# Designing a minibinder for an Actinomadura anti-sigma regulatory factor

The target is an anti-sigma regulatory factor (Ser/Thr protein kinase) from Actinomadura, or possibly one domain of it.

Target sequence: MITTPDCLLLSMLASKAAPGLARTLTRARLHKWDCAHISDDAFLIASELITNAVAATPGEEIRYQCSRDVAGVLIAVWDASTVSPQPRPLVELTLDTLDVSEEHWDDNGGRGLPIVTALAAECGYSSDPTGGKWVWARLKP

Starting binder sequence: LIFFFNFNDDDDDEERFKKFFRQFSSTMDPDSLSELYRIYESALRNDNTELLQDLIYYLIYEA

Here is the predicted structure of the unmutated complex.
Amino acid sequence: MITTPDCLLLSMLASKAAPGLARTLTRARLHKWDCAHISDDAFLIASELITNAVAATPGEEIRYQCSRDVAGVLIAVWDASTVSPQPRPLVELTLDTLDVSEEHWDDNGGRGLPIVTALAAECGYSSDPTGGKWVWARLKP
Amino acid sequence: LIFFFNFNDDDDDEERFKKFFRQFSSTMDPDSLSELYRIYESALRNDNTELLQDLIYYLIYEA
Repeated sequence: MITTPDCLLLSMLASKAAPGLARTLTRARLHKWDCAHISDDAFLIASELITNAVAATPGEEIRYQCSRDVAGVLIAVWDASTVSPQPRPLVELTLDTLDVSEEHWDDNGGRGLPIVTALAAECGYSSDPTGGKWVWARLKP
Repeated sequence: LIFFFNFNDDDDDEERFKKFFRQFSSTMDPDSLSELYRIYESALRNDNTELLQDLIYYLIYEA
């Protein structure tokens, strides 16, 4: 998938520069979409998701998506790691606590995940069948 | 904007890009400028017009 009028998609190296670049380009998109009022929440979410991806796969490719649809603004980050987005299992996310449809997490722990859970209307993660994982959050403008 | 983009001279092109962008944003660190150039060059190679427009908005709002 490539960048379109409703979807910013970036491929970046997992470095200290990645959060700032994503934030800057996301600001441009939110302004273009007349959604500047959610910028602070979007920036906090994007920073936490990217920082986790950089920590999981330092120096490797990560992918950042900021997209708009009828459900709101989606922020998602891909990295090549197949490990759960929880650095520690502080949230007891087990098969017993998961919905049968899609993997979601309500965060009671982790380094940046409480902020994402507090700000997002919903959030979750999914494995990519071709490798890696997406961690995502949705904001309502 | 496309005058940074006439580009058979690859070494000059990255440095030219960095020099131009620093006119507008002196706070961006060298690693960020290098990564921004890679994104820009990839967008050019793939005719990714929307990402190029994002980069133009970046210059307007962050520079």

All structures here are models, so every effect on binding is a prediction rather than a measurement.

## Candidate 1

With the starting binder as the template, what does I39M + D54E do?

Result: Predicted binding is weaker. Methionine replaces a branched side chain in the binder's second helix, and glutamate lengthens an acidic one in the third. Neither template nor candidate settles reliably on the target, so there are no trustworthy contacts to explain the difference.

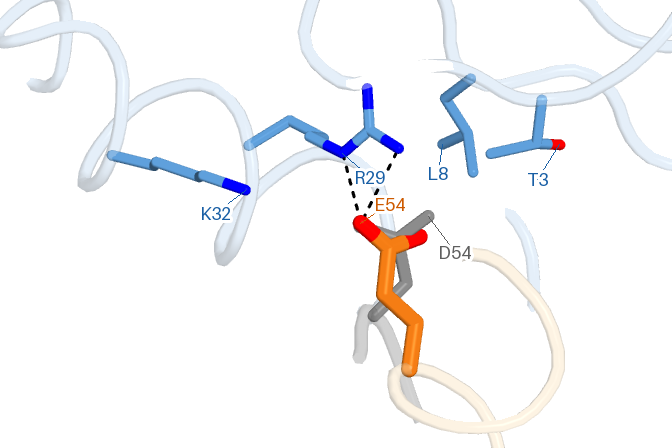
Close-up of D54E with target Thr3, Leu8, Arg29 and Lys32, showing the old side chain in gray, the new one in orange and target residues in blue. Dashes in these pictures mark polar contacts in a single prediction; some don't hold up in repeat predictions, and the text doesn't count them.

## Candidate 2

How does the binder respond to L55G + E62D, both in its third helix?

Result: Predicted affinity falls. Glycine removes a hydrophobic side chain and tends to destabilize helices, while aspartate is a poorer helix former than glutamate. A less stable helix is a plausible cause, though the binder's placement remains uncertain.

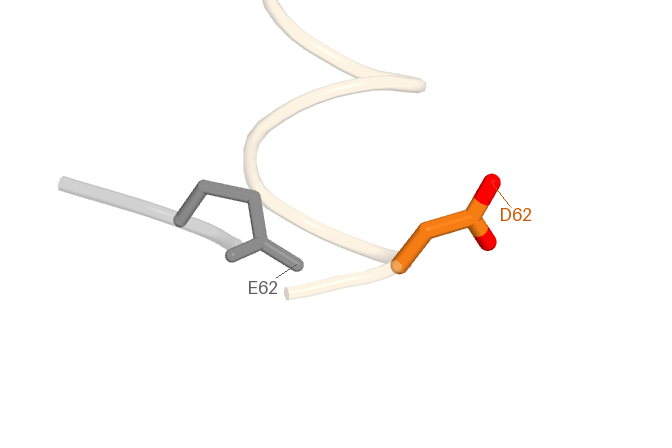
E62D, with the old binder laid onto the new pose and no target residue near enough to draw.

## Candidate 3

What happens when R38M + E50I replaces a charge in each of the second and third helices?

Result: The modelled interaction gets weaker. Both new side chains are hydrophobic, but the binder still finds no well-defined position, and the loss cannot be assigned to either mutation.

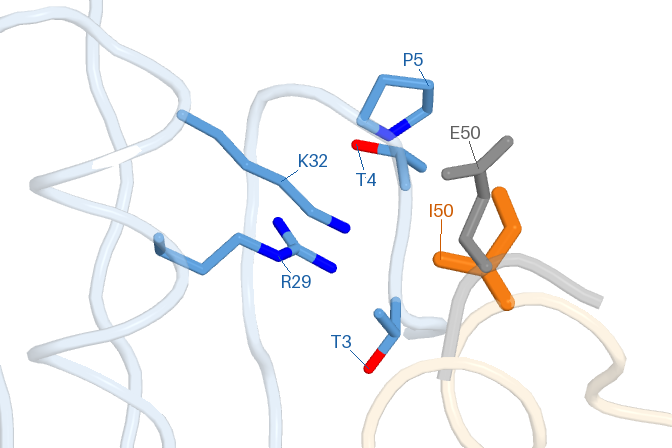
E50I, shown with target Thr3, Thr4, Pro5, Arg29 and Lys32.

## Candidate 4

What is the effect of E50D alone?

Result: Predicted binding weakens. The negative charge stays, on a side chain one carbon shorter. Reach or helix preference may therefore matter here, but neither model is certain enough to show which.

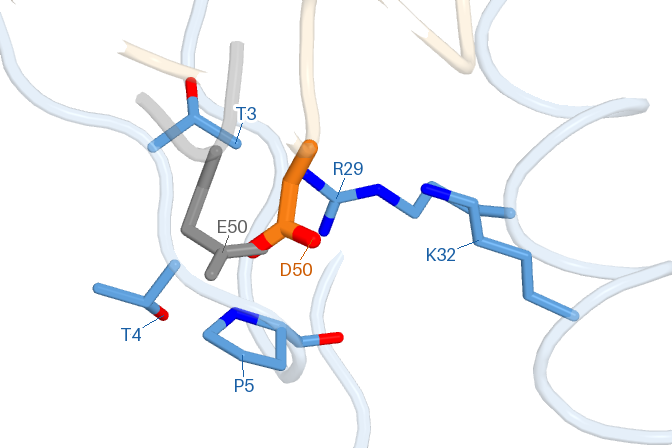
E50D, shown with target Thr3, Thr4, Pro5, Arg29 and Lys32.

## Candidate 5

How does E35R + L55F compare with the template?

Result: Its predicted affinity is lower. One mutation reverses a charge in the second helix, and the other puts an aromatic ring in the third. No dependable binding mode appears, leaving the cause open.

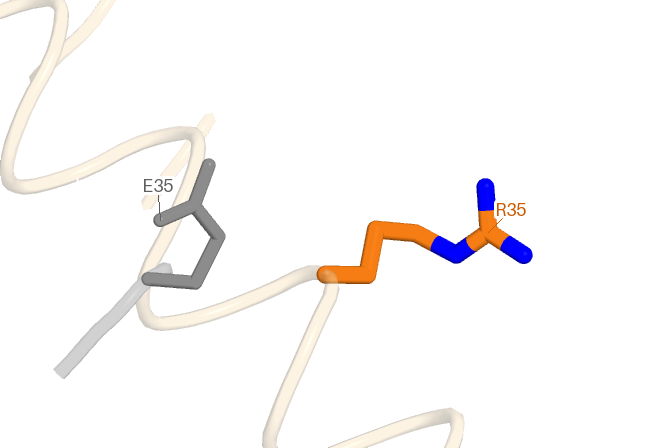
E35R, with the old binder superimposed on the new pose and no target residue close enough to show.

## Candidate 6

What follows from E50K + Y61W in the third helix?

Result: The modelled interaction weakens. Position 50 turns positive and position 61 gains a larger ring, but the way the binder meets the target is still unresolved.

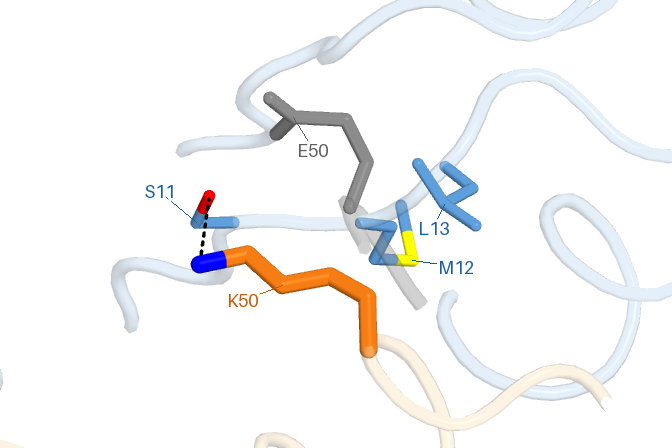
E50K with target Ser11, Met12 and Leu13, the old binder laid onto the new pose.

## Candidate 7

Where does E50R + E62N leave the design?

Result: Predicted affinity drops. The third helix loses two negative charges and gains a positive one. That shift may be unfavorable, although no reliable contacts are available to support the idea.

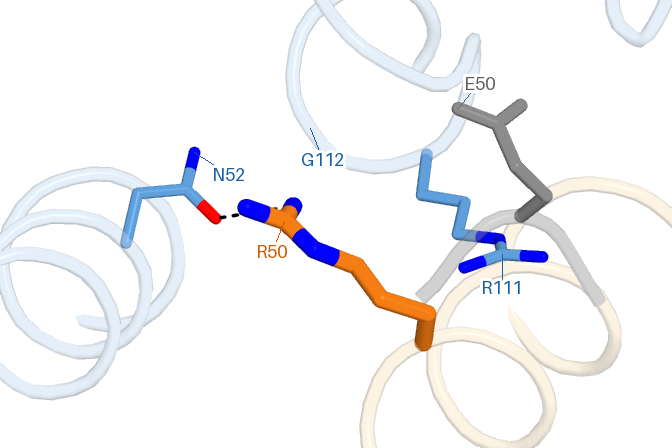
E50R with target Asn52, Arg111 and Gly112, the old binder laid onto the new pose.

## Candidate 8

What does S32D + E50Q do to the modelled interaction?

Result: It gets weaker. The second helix gains an acid and the third loses one, so net charge is unchanged. Net charge alone thus cannot account for this loss, and the binder's orientation stays uncertain.

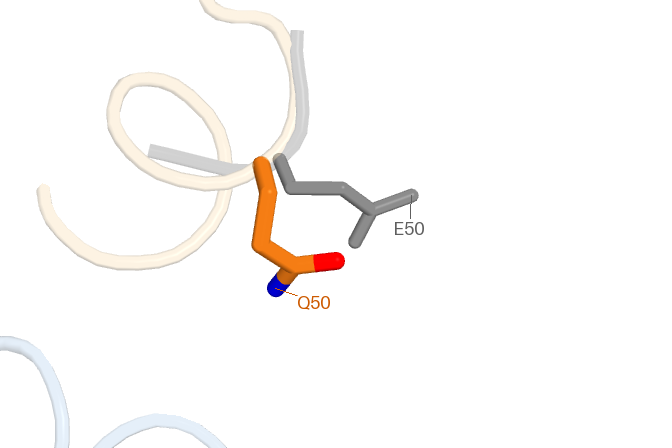
E50Q, with the old binder superimposed on the new pose and no target residue within drawing range.

## Candidate 9

What happens when E50Q + E62Q converts two glutamates to amides?

Result: Predicted binding is weaker. Glutamine keeps roughly the size of glutamate without its charge, which hints that at least one of these acids is useful. Again, there is no trustworthy pose to check this against.

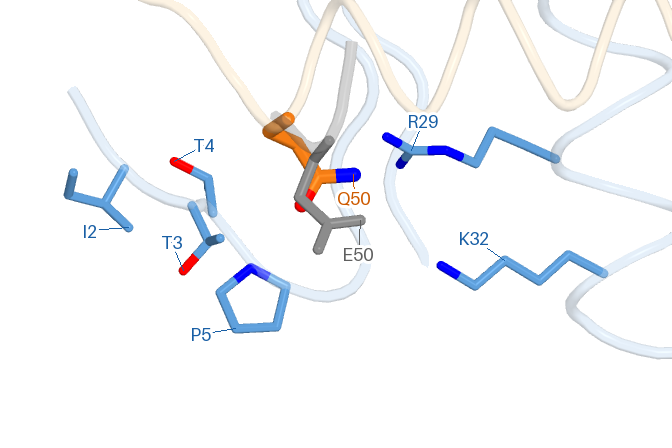
E50Q, shown with target Ile2, Thr3, Thr4, Pro5, Arg29 and Lys32.

## Candidate 10

How does D54E fare on its own?

Result: Predicted affinity falls, so the starting binder remains the template. Lengthening this acid is unfavorable even without the I39M that accompanies it in candidate 1. The uncertain models do not reveal why.

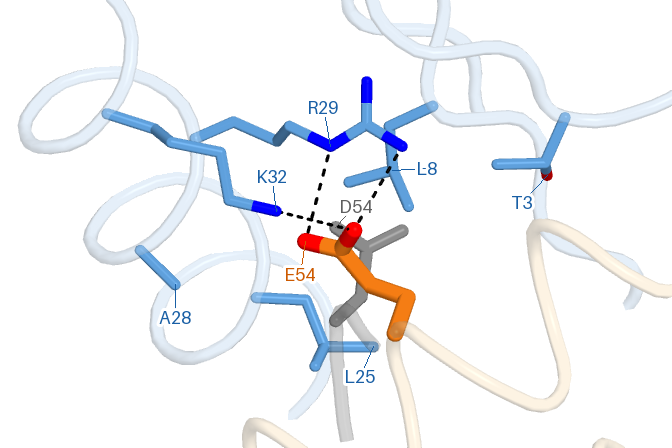
D54E, shown with target Thr3, Leu8, Leu25, Ala28, Arg29 and Lys32.

## Candidate 11

What does S32V + E35N, on one face of the second helix, do?

Result: Predicted binding is much stronger, and this candidate becomes the template. The binder now takes up a well-defined position. Its Asn35 rests against target Met12 and hydrogen-bonds to the backbone of target Leu13, while its Val32 grazes target Ala17.

An asparagine amide can both donate and accept hydrogen bonds, which suits exposed strand backbone, and it avoids placing a charge among hydrophobic residues. Valine offers a small nonpolar surface to the alanine. Either could help, and their contributions cannot be separated.

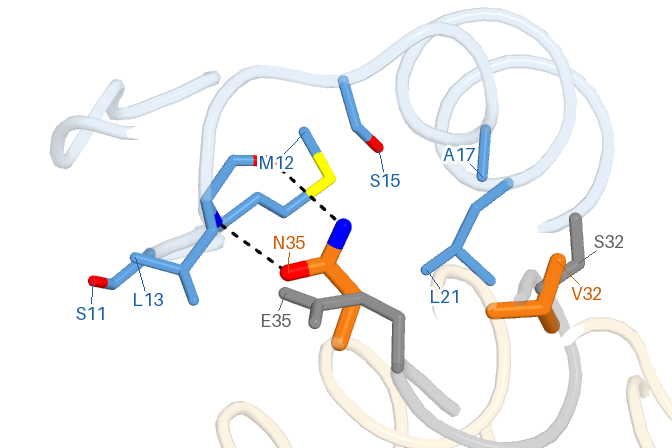
S32V + E35N, shown with target Ser11, Met12, Leu13, Ser15, Ala17 and Leu21.

## Candidate 12

What is the effect of R38Y, one helical turn beyond binder Asn35?

Result: Predicted affinity rises sharply, and Tyr38 is carried into the template. The old arginine lies along target Ser11, Met12 and Leu13, hydrogen-bonds to Ser11 and its backbone, and forms a salt bridge with target Glu61. Tyrosine covers the same three residues, and both packs against Glu61 and hydrogen-bonds to it.

Its neighbors adjust. Binder Asn35 trades its contact with target Met12 for packing against Leu13 and Leu21 and a hydrogen bond to Ser15, while binder Ile39 loses touch with target Leu10 and Leu21. A flat, rigid ring probably suits this strand surface better than a flexible charged chain, enough to outweigh the lost salt bridge.

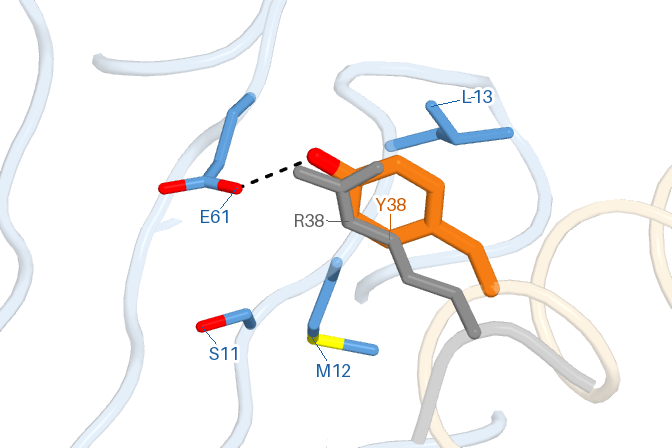
R38Y, shown with target Ser11, Met12, Leu13 and Glu61.

## Candidate 13

What happens when Y38A + L55A trims a side chain on each of two helices?

Result: The modelled interaction gets far weaker, and the template stays. Binder Tyr38 covers the target strand and reaches Glu61, and binder Leu55 sits against target Leu25. Neither alanine keeps a lasting contact.

Binder Asn35 also loses its hold on target Ser15 and Leu21, and Ile39 shifts from target Met12 to Leu10. New contacts, including binder Asp31 against target Ser15, do not compensate. Lost packing is the likely cause, though the share of each mutation is unknown.

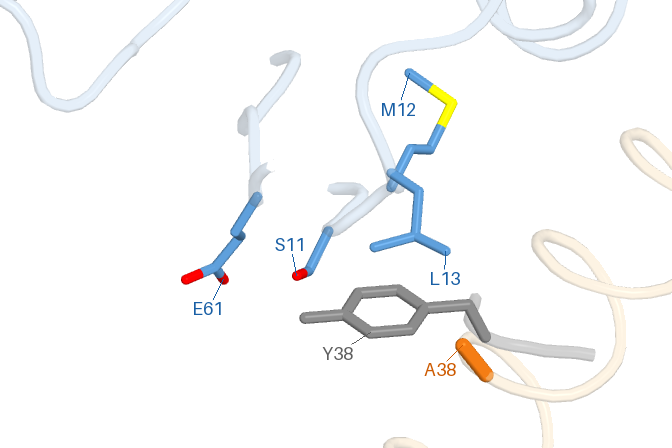
Y38A, shown with target Ser11, Met12, Leu13 and Glu61.

## Candidate 14

How does the template respond to N35H + N48D?

Result: Predicted binding is much weaker, and neither mutation is kept. Binder His35 preserves the hydrogen bonds to target Ser15 and the Leu13 backbone, and extends its packing from Leu13 and Leu21 to Met12, Ala17 and Ala18. Binder Leu36 also reaches target Leu21. In the binder's loop, Asn48 skims target Thr3 and Leu9, whereas Asp48 skims only Leu9.

The contacts do not explain the loss. The larger ring may fit awkwardly, or the new charge may be costly, but clearly more contacts need not mean stronger predicted binding.

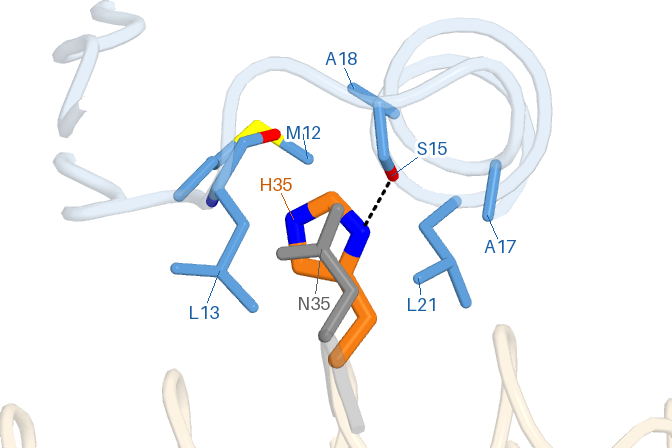
N35H, shown with target Met12, Leu13, Ser15, Ala17, Ala18 and Leu21.

## Candidate 15

What does R22A, in the binder's first helix, do?

Result: Predicted affinity falls, so Arg22 stays. Neither arginine nor alanine makes a persistent contact with the target, and the only gain is binder Leu36 touching target Leu21. The effect is presumably indirect, perhaps through the binder's fold or overall charge.

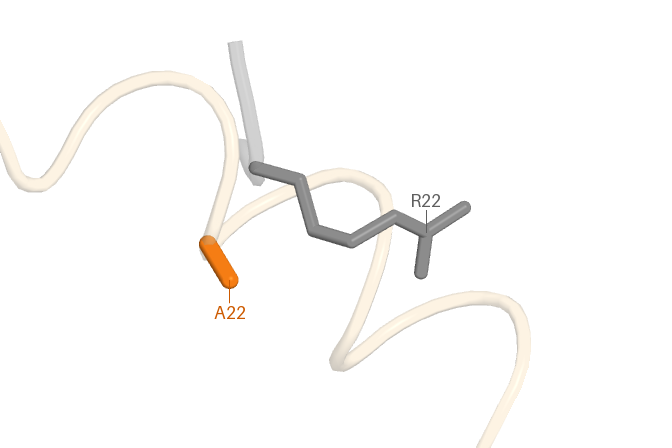
R22A, with no target residue near enough to draw.

## Candidate 16

What follows from Y38R + D54A?

Result: The modelled interaction weakens greatly, and the template is unchanged. In the template, Tyr38 lies on the target strand and Asp54 forms salt bridges with target Arg29 and Lys32. With both replaced, the binder no longer has a reliable position.

Candidate 11 offers a useful comparison, because it differs from this one only in having Asp54, and it does dock convincingly. This suggests that the aspartate helps anchor the third helix, at least when position 38 is arginine.

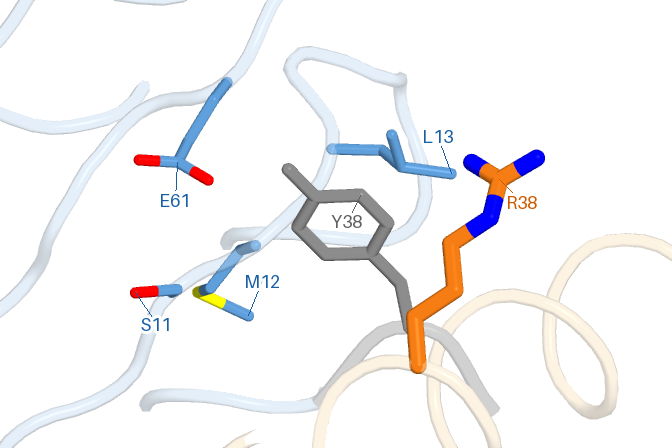
Y38R with target Ser11, Met12, Leu13 and Glu61, the candidate laid onto the earlier design's pose.

## Candidate 17

What happens when D31N + D47N neutralizes two aspartates?

Result: Predicted binding is about the same, and the template is retained. In the second helix, Asp31 packs against target Ala17, while Asn31 only brushes Ser15, Lys16 and Ala17. In the loop, Asp47 has a faint contact with target Thr3 that Asn47 does not maintain. Both positions seem peripheral, although opposing effects could be cancelling.

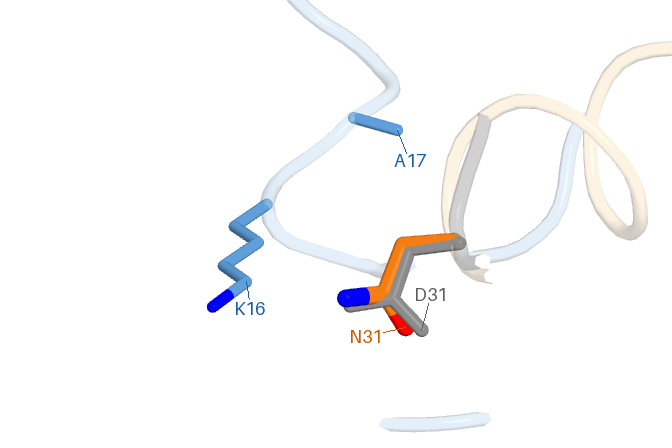
D31N, shown with target Lys16 and Ala17.

## Candidate 18

How does N48D + A63Q compare with the template?

Result: Predicted affinity rises, and both mutations are kept. Binder Asp48 retains a glancing contact with target Leu9 and loses the one Asn48 has with Thr3. At the binder's C-terminus, neither Ala63 nor Gln63 touches the target consistently.

These contacts do not account for the gain, and neither mutation can be credited alone. Since N48D is tolerated here, His35 becomes the likelier cause of the loss in candidate 14.

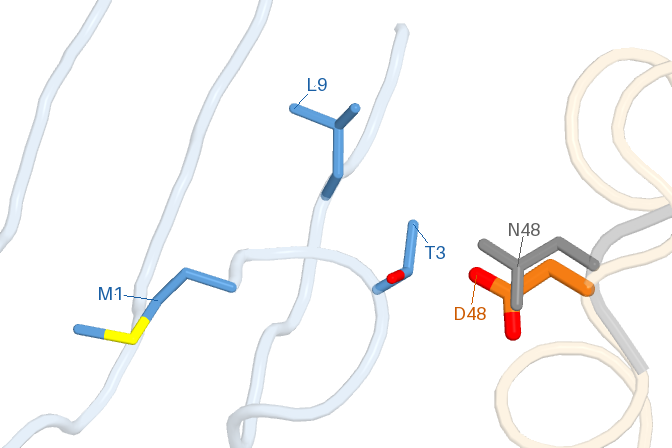
N48D, shown with target Met1, Thr3 and Leu9.

## The final design

The best design overall is candidate 18, which carries S32V + E35N + R38Y + N48D + A63Q. Its predicted binding is far stronger than that of the starting binder, and its interface is modelled with confidence.

Final binder sequence: LIFFFNFNDDDDDEERFKKFFRQFSSTMDPDVLSNLYYIYESALRNDDTELLQDLIYYLIYEQ

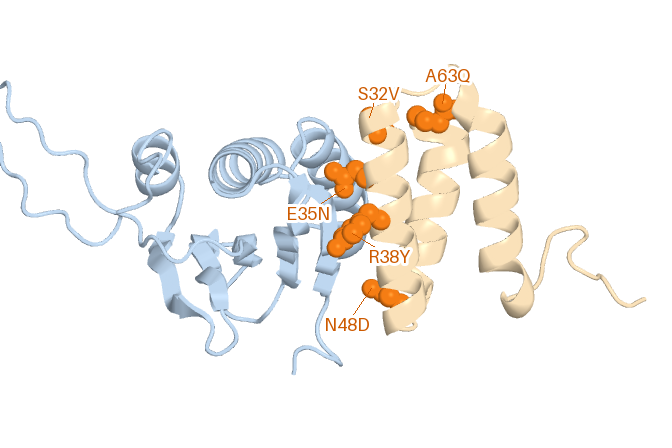
The whole final complex, with the target in pale blue, the binder in pale orange and side chains that differ from the start as orange spheres.

## What this target wants from a binder

The predictions favor two binder helices spanning the target's strand around Leu10 to Leu13 and its helix from Ala17 to Lys32.

On the binder's second helix, the best-supported choice is Tyr38, whose ring covers the strand and whose hydroxyl can bond to target Glu61. Position 35 appears to want a compact, neutral amide that reaches target Ser15 and the Leu13 backbone. Around these, Val32 meets target Ala17, Ile39 packs against target Met12 and Leu21, and Ser42 hydrogen-bonds to target Ser11.

On the third helix, the models favor acids at Glu50 and Asp54, both pairing with target Arg29 and Lys32. Every substitution tried at either position comes with weaker predicted binding, though mostly in pairs and before a reliable pose exists. Hydrophobic side chains fill the space alongside: Leu51 against target Leu10, Leu55 against Leu25, and Tyr58 against Leu21 and Thr24. Binder Glu62 also rests on target Thr24.

The predictions argue against cutting Tyr38 and Leu55 down together, neutralizing or resizing the two acids, and probably putting histidine at position 35. They also favor keeping Arg22 and the pair Asp48 and Gln63, although direct contacts do not explain their value.